# Substitutions at the interface of an antibody Fv with an RNase H1/viroplasmin domain-containing protein

The target is an RNase H1/viroplasmin domain-containing protein from Bacillota.

Target sequence: MAKKKIYAVRKGHKTGLFYTWDECKKAVHGYSGAEYKGFLTKEEAEAFLNIGAAKIITNKNSSRQQLV

Starting Fv, numbered sequentially along each chain: VH: EVQLQQSGAEIVRSGASVKLSCAASGFNVGDNFVHWVKQRPEQGLEWIGWILASYGNIAYAPKFQGKATMTADTSSNTAYLQLSRLTSEDTAVYFCNGTQEDEDGETYSYWGQGTTLTVSS VL: DVLMTQTPLSLPVSLGDQASISCRSSQSLVQNDDHIFLEWYLQKPGQSPKLLIYKASDRASGVPDRFSGSGSGTDFTLKISRVEAEDLGVYYCFQDLKIPPTFGGGTKLEIK

Here is the predicted structure of the unmutated complex.
Amino acid sequence: MAKKKIYAVRKGHKTGLFYTWDECKKAVHGYSGAEYKGFLTKEEAEAFLNIGAAKIITNKNSSRQQLV
Amino acid sequence: EVQLQQSGAEIVRSGASVKLSCAASGFNVGDNFVHWVKQRPEQGLEWIGWILASYGNIAYAPKFQGKATMTADTSSNTAYLQLSRLTSEDTAVYFCNGTQEDEDGETYSYWGQGTTLTVSS
Amino acid sequence: DVLMTQTPLSLPVSLGDQASISCRSSQSLVQNDDHIFLEWYLQKPGQSPKLLIYKASDRASGVPDRFSGSGSGTDFTLKISRVEAEDLGVYYCFQDLKIPPTFGGGTKLEIK
Repeated sequence: MAKKKIYAVRKGHKTGLFYTWDECKKAVHGYSGAEYKGFLTKEEAEAFLNIGAAKIITNKNSSRQQLV
Repeated sequence: EVQLQQSGAEIVRSGASVKLSCAASGFNVGDNFVHWVKQRPEQGLEWIGWILASYGNIAYAPKFQGKATMTADTSSNTAYLQLSRLTSEDTAVYFCNGTQEDEDGETYSYWGQGTTLTVSS
Repeated sequence: DVLMTQTPLSLPVSLGDQASISCRSSQSLVQNDDHIFLEWYLQKPGQSPKLLIYKASDRASGVPDRFSGSGSGTDFTLKISRVEAEDLGVYYCFQDLKIPPTFGGGTKLEIK
């Protein structure tokens, strides 16, 4: 049984965290130079978005999946 | 139950245009990828393009840029494929295909019954 | 474009035989997370294609367990452990990792 992943998109039609591949695919498919990666934990995904382990994502810009 | 109902067979003159439809029920055309696929008589499957209306995104295979135009009407839940400047090369069956994944990553792929287009000289 | 090469082009079998179909891609279909962007479809005579396998090895809903997919990277195989009459038709592999998505040329499974 494959573990569910959380996807972090740095560059795409939309950026941020996505909790299914379906939603991540919508955010990156067809985008030239897309940058994204799947992670087993939210903490790892958030670190990928900030490029540094010390970065803090504010609650106002939560990593919730967003439509358009 | 998901159904993709395609428009009826067409016989169209060379040089003209045609617009094929794919009406969905149980599947949201606006929120999901809708693909179009061509199959010439006794030949394999060719991918034409996909449309993702919620993002305003469209992709075409290079062979079909300038030939095919895909649109979607979210109020009628219907996808369209327009083919222009028809030639005998366009005689084929055209399928619409809707795809989605559930929360567990299972892929669902739904196909219309196909529309036969015959281009007469 | 990713070229998808299927072998054999035609596969005559007797009912109850095992069948094996190969698909080779010109580029890897595995992304960063070991997800494999390879699907198998069956098109029965006079019908639309139907999804059999996704992610190279996962059976779609309602597909009998006599169908199995395997492989990673560029080399993929579809096996049917005991061919039944309802299995005849044309099998296609399909990749949707690179744009444009591409189909293999097809393998016709014939009952003989």

All structures and outcomes below are computed predictions that have not been verified by measurement.

## Heavy-chain CDR-H2 and the light-chain loops

Trial 1 introduces heavy-chain Y55N/D104Y. Tyr55 packs against target His13, Lys14, Lys26 and Ala27, whereas Asp104, in CDR-H3, has no steady contact. The pair is predicted to hurt binding. The variant cannot be placed confidently on the target, but the small asparagine probably fails to replace the broad aromatic surface.

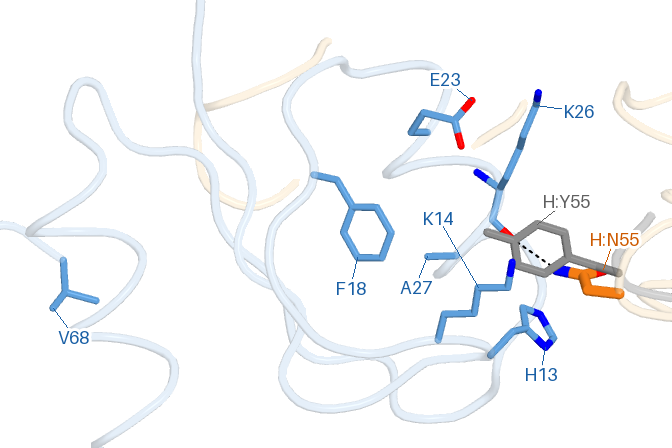
Heavy-chain Y55N, with the old side chain gray, the new one orange, and target residues including His13, Lys14, Lys26 and Ala27 blue. In every panel, a dashed line is a polar contact in that particular model; only those that persist from model to model count as bonds in the text.

Trial 2 combines heavy-chain Y55K with light-chain F37I, replacing the same tyrosine and a CDR-L1 ring that rests on target Trp21. These substitutions severely compromise predicted affinity. No reliable binding geometry emerges, plausibly because two aromatic contacts go at once.

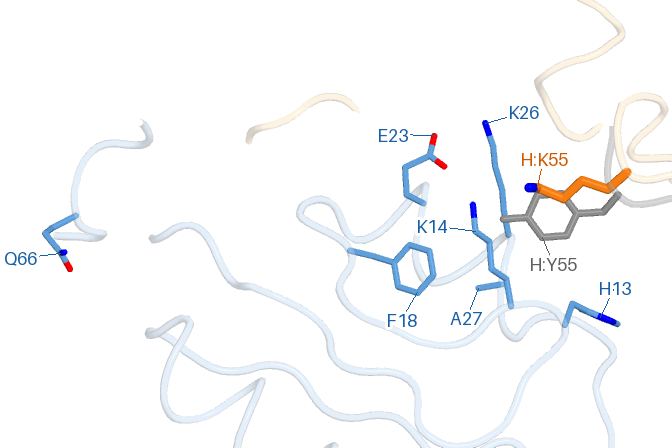
Heavy-chain Y55K with target His13, Lys14, Lys26 and Ala27.

Trial 3 pairs heavy-chain N57H with light-chain D96W. Asn57 touches and hydrogen-bonds to target His13, while Asp96, in CDR-L3, forms a salt bridge with target Lys25 and a hydrogen bond with target His29. The resulting interface is likely far worse than the starting one. Its structure is uncertain, although trading a paired charge for a bulky indole is a reasonable suspect.

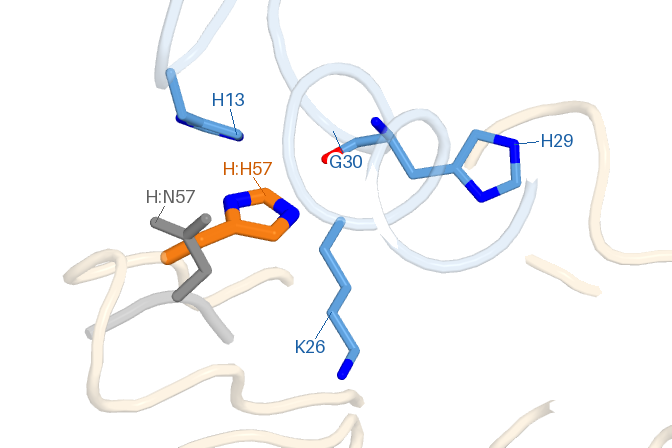
Heavy-chain N57H with target His13, Lys26, His29 and Gly30.

Trial 4 makes heavy-chain L52E and light-chain F37I, at residues that lie against target Lys26 and Trp21, respectively. The Fv is now expected to bind less readily. Glu52 still meets Lys26 but forms no salt bridge, and Ile37 loses steady contact. Heavy-chain Asn57 gains hydrogen bonds to the backbone of target Lys26 and His29, which apparently do not offset the reduced hydrophobic packing.

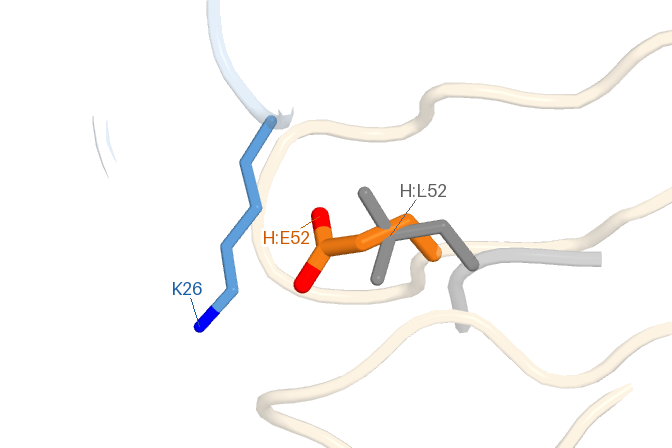
Heavy-chain L52E with target Lys26.

## Heavy-chain CDR-H3 and the light-chain loops

Trial 5 makes heavy-chain E101D, shortening a residue that contacts target Asp22 through packing and a backbone hydrogen bond. Carrying it, the Fv forms a stronger modelled interaction than the starting design, and E101D is kept. Asp101 retains both contacts, adds packing on target Trp21 and forms a salt bridge with target Lys25. These gains seem to outweigh having a negative charge close to Asp22.

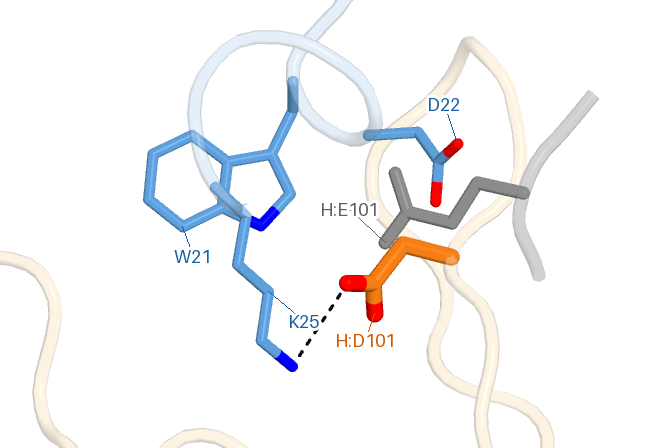
Heavy-chain E101D with target Trp21, Asp22 and Lys25.

Trial 6 introduces light-chain Q31P/N32V in CDR-L1. Gln31 here only grazes target Ala34 and Tyr36, while Asn32 hydrogen-bonds to the Ala34 backbone and lies against Tyr36. Affinity is estimated to be close to that of the best design so far, and the pair is not kept. Pro31 makes no steady contact and Val32 still packs against Tyr36, suggesting that the hydrogen bond is dispensable.

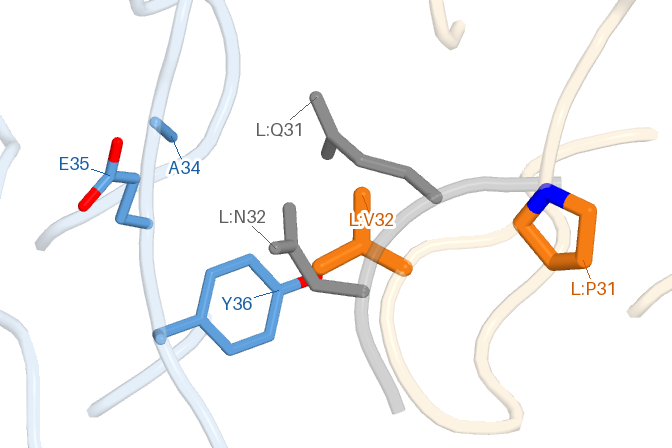
Light-chain Q31P/N32V with target Ala34, Glu35 and Tyr36.

Trial 7 concerns light-chain D34E/P101A, in CDR-L1 and CDR-L3, where neither original residue consistently touches the target. The pair is predicted to help binding and is carried forward. Glu34 forms a salt bridge with target Lys5, packs along target Tyr36 and Lys37, and hydrogen-bonds to the backbone of target Gly38. Its extra methylene probably supplies the reach to this strand. Ala101 makes no steady contact, though an indirect contribution is possible.

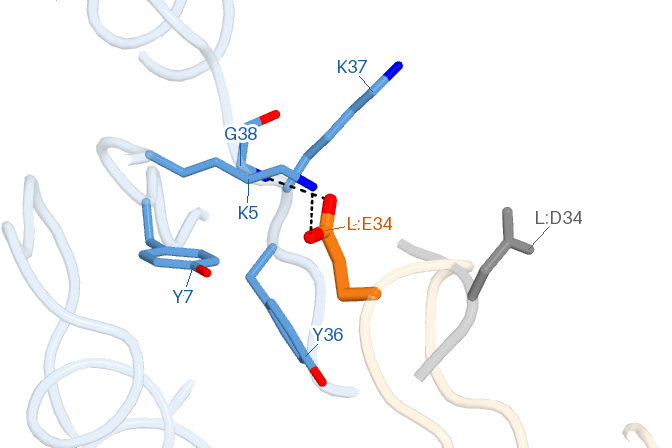
Light-chain D34E with target Lys5, Tyr36, Lys37 and Gly38.

## Contacts around the target helix and its neighbouring histidines

Trial 8 makes heavy-chain D31Y in CDR-H1, where Asp31 hydrogen-bonds through its backbone to target Lys26. The substitution compromises predicted affinity. That bond persists, but heavy-chain Tyr55 loses its packing on target His13, Lys14 and Ala27, so the cost may be indirect.

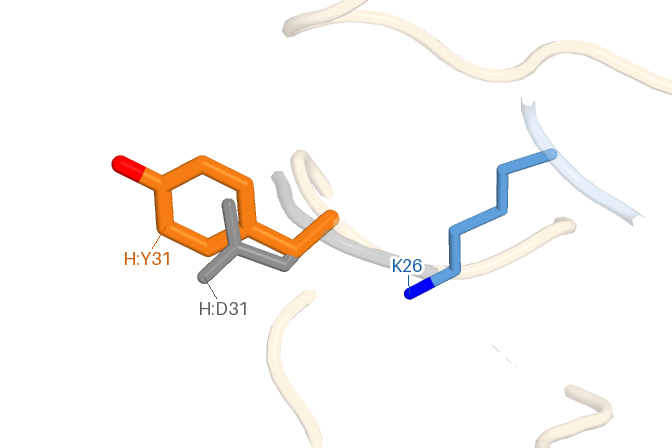
Heavy-chain D31Y with target Lys26.

Trial 9 introduces heavy-chain Y55R/N57D. Both original residues rest on target His13, and Tyr55 also covers target Lys14, Lys26 and Ala27. The interface is likely worse than that of the best design so far. Arg55 packs on His13 and hydrogen-bonds to it and to the backbone of target Lys26 and His29, but leaves Lys14 and Ala27 uncovered, while Asp57 scarcely reaches His13. Heavy-chain Asn32 gains a hydrogen bond to Lys26, and light-chain Asp96 loses packing on His29. Added polar bonds appear not to make up for the lost packing.

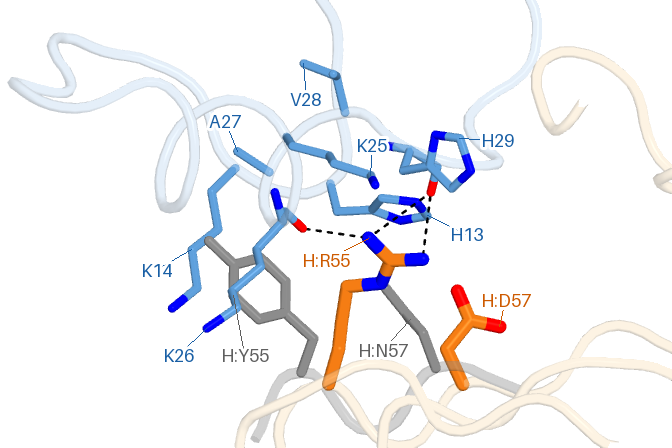
Heavy-chain Y55R/N57D with target His13, Lys14, Lys26, Ala27 and His29.

Trial 10 makes heavy-chain N57R/Q100F, replacing the asparagine on target His13 and a CDR-H3 glutamine that brushes target Asp22. The Fv is expected to bind about as before, and the pair is not kept. Arg57 stays on His13, Phe100 remains marginal, and Arg57 and heavy-chain Asn32 gain hydrogen bonds to target Lys26. Heavy-chain Tyr55 loses the same contacts as in trial 8, so either the new bonds compensate or that loss does not fully explain the earlier result.

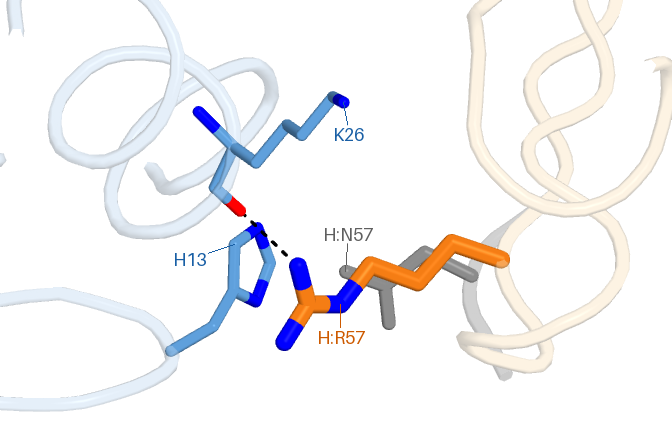
Heavy-chain N57R with target His13 and Lys26.

Trial 11 combines heavy-chain W50T with light-chain H35I. Trp50 packs against target His29, and His35 both touches and hydrogen-bonds to target Trp21. With these substitutions, the modelled interaction is far weaker than that of the best design so far. Thr50 hardly reaches His29, Ile35 keeps the packing without the hydrogen bond, and light-chain Glu34 loses its hold on target Tyr36, Lys37 and Gly38. Both chains seem to loosen, and neither substitution can be singled out.

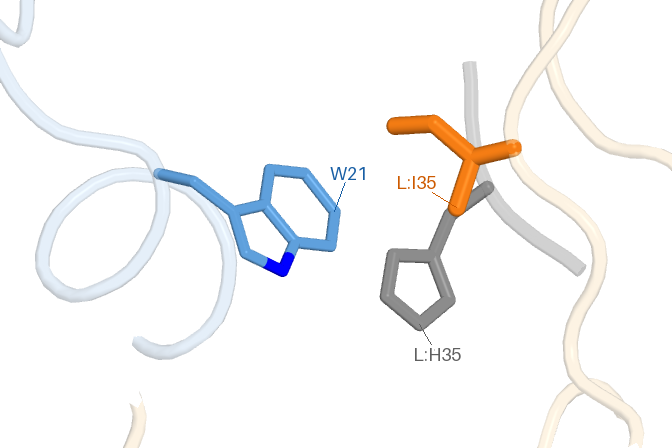
Light-chain H35I with target Trp21.

## Heavy-chain CDR-H3 and the CDR1 loops

Trial 12 restores two starting residues through heavy-chain D101E and light-chain E34D. Asp101 now contacts target Trp21 and Asp22 without its earlier salt bridge, and Glu34 spans target Lys5 and the Tyr36–Gly38 strand. Estimated affinity is lower than that of the best design so far. Glu101 keeps the packing but loses the backbone hydrogen bond, and Asp34 retains only the Lys5 salt bridge. Other contacts shift in both directions, but the result fits the idea that side-chain length matters even at constant charge.

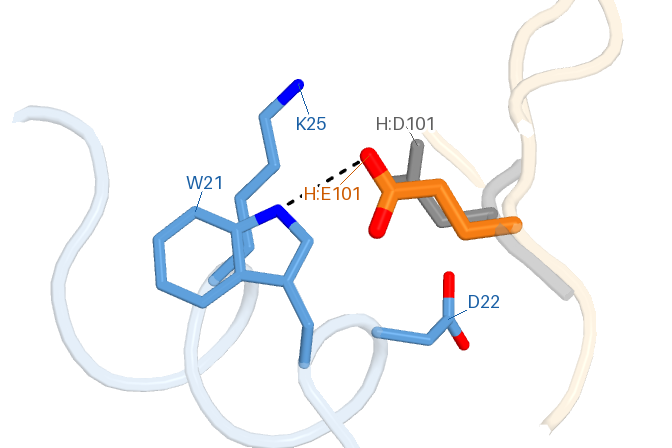
Heavy-chain D101E with target Trp21, Asp22 and Lys25.

Trial 13 tests heavy-chain D104G, at a residue with no stable target contact. Predicted binding is essentially unchanged, and the substitution is not kept. Gly104 also lacks steady contact, suggesting that the aspartate contributes little.

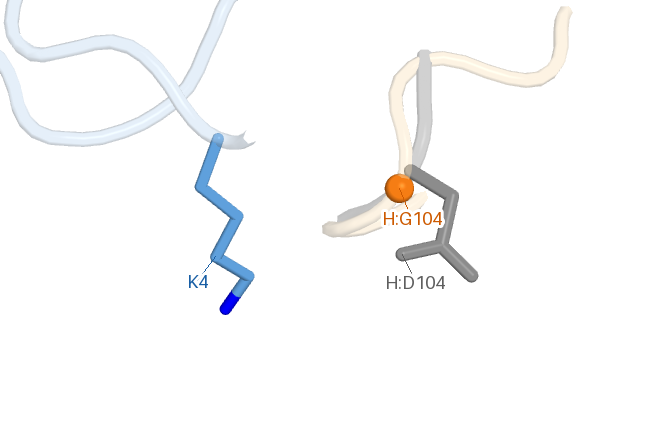
Heavy-chain D104G with target Lys4.

Trial 14 introduces heavy-chain F33D/D101R. Phe33, in CDR-H1, lies across target Lys25, Lys26 and His29, while Asp101 meets target Trp21 and Asp22. The substitutions sharply reduce predicted affinity. The complex cannot be modelled with confidence, but removing the ring and placing a positive charge near Lys25 could each contribute.

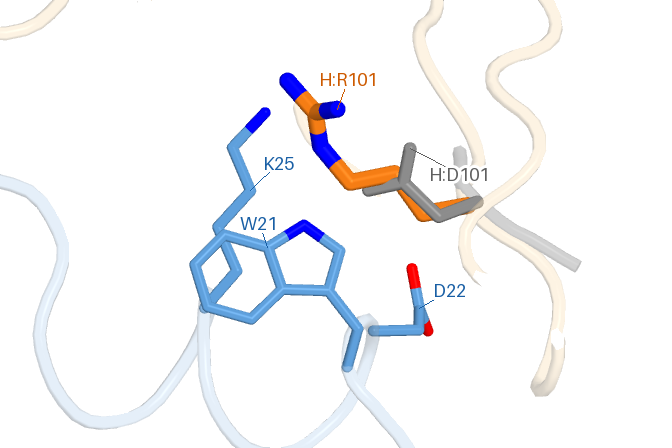
Heavy-chain D101R, overlaid on the earlier design's pose, with target Trp21, Asp22 and Lys25.

Trial 15 makes heavy-chain D101Y/T107L. Asp101 packs on target Trp21 and the like-charged Asp22, whereas Thr107 has no steady contact. Carrying the pair, the Fv forms a stronger predicted interaction than the best design so far, and both are kept. Tyr101 preserves the packing and the backbone hydrogen bond and also lies against target Lys25. Light-chain Asp96 regains its salt bridge with that lysine while losing packing on target His29. Broader packing and relief of charge repulsion are plausible causes, although Leu107, which stays off the target, may act indirectly.

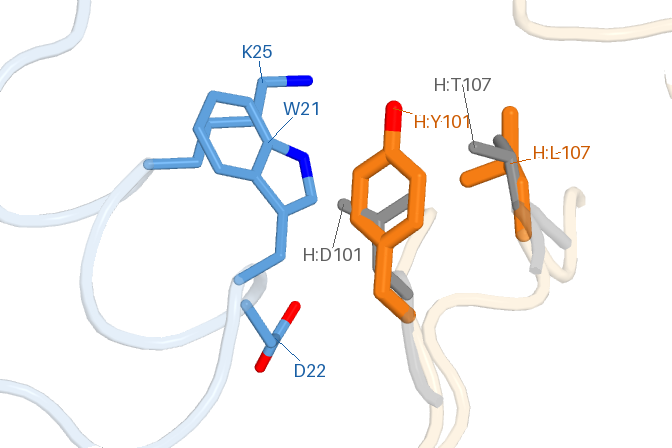
Heavy-chain D101Y/T107L with target Trp21, Asp22 and Lys25.

## The complete interface

The best design overall comes from trial 15 and carries heavy-chain E101Y/T107L and light-chain D34E/P101A relative to the start. It is predicted to bind far better than the starting Fv, with a confidently modelled interface.

Final Fv: VH: EVQLQQSGAEIVRSGASVKLSCAASGFNVGDNFVHWVKQRPEQGLEWIGWILASYGNIAYAPKFQGKATMTADTSSNTAYLQLSRLTSEDTAVYFCNGTQYDEDGELYSYWGQGTTLTVSS VL: DVLMTQTPLSLPVSLGDQASISCRSSQSLVQNDEHIFLEWYLQKPGQSPKLLIYKASDRASGVPDRFSGSGSGTDFTLKISRVEAEDLGVYYCFQDLKIPATFGGGTKLEIK

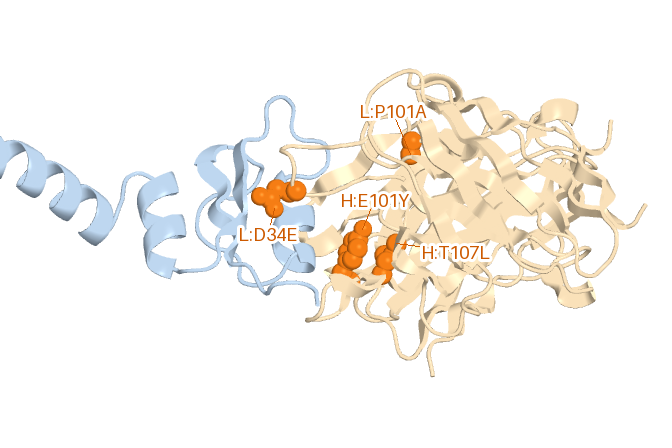
The final complex, with the target pale blue, the Fv pale orange, and side chains that differ from the start as orange spheres.

The predictions favor aromatic packing around the target helix from Trp21 to Ala27 and the nearby His13 and His29. Heavy-chain Phe33, Trp50, Tyr55 and Tyr101 and light-chain Phe37 supply it, with heavy-chain Leu52 alongside. They also favor well-placed polar groups on the light chain: His35 to hydrogen-bond with target Trp21, Asp96 to pair with target Lys25, and a glutamate at position 34, long enough to reach both target Lys5 and the Tyr36–Gly38 strand.

Light-chain positions 31 and 32 and heavy-chain positions 57, 100 and 104 appear to tolerate some change. The predictions disfavor tyrosine at heavy-chain position 31, replacing the interface rings with smaller or charged side chains, and exchanging light-chain Asp96 for a bulky residue, although the last two points rest on paired substitutions.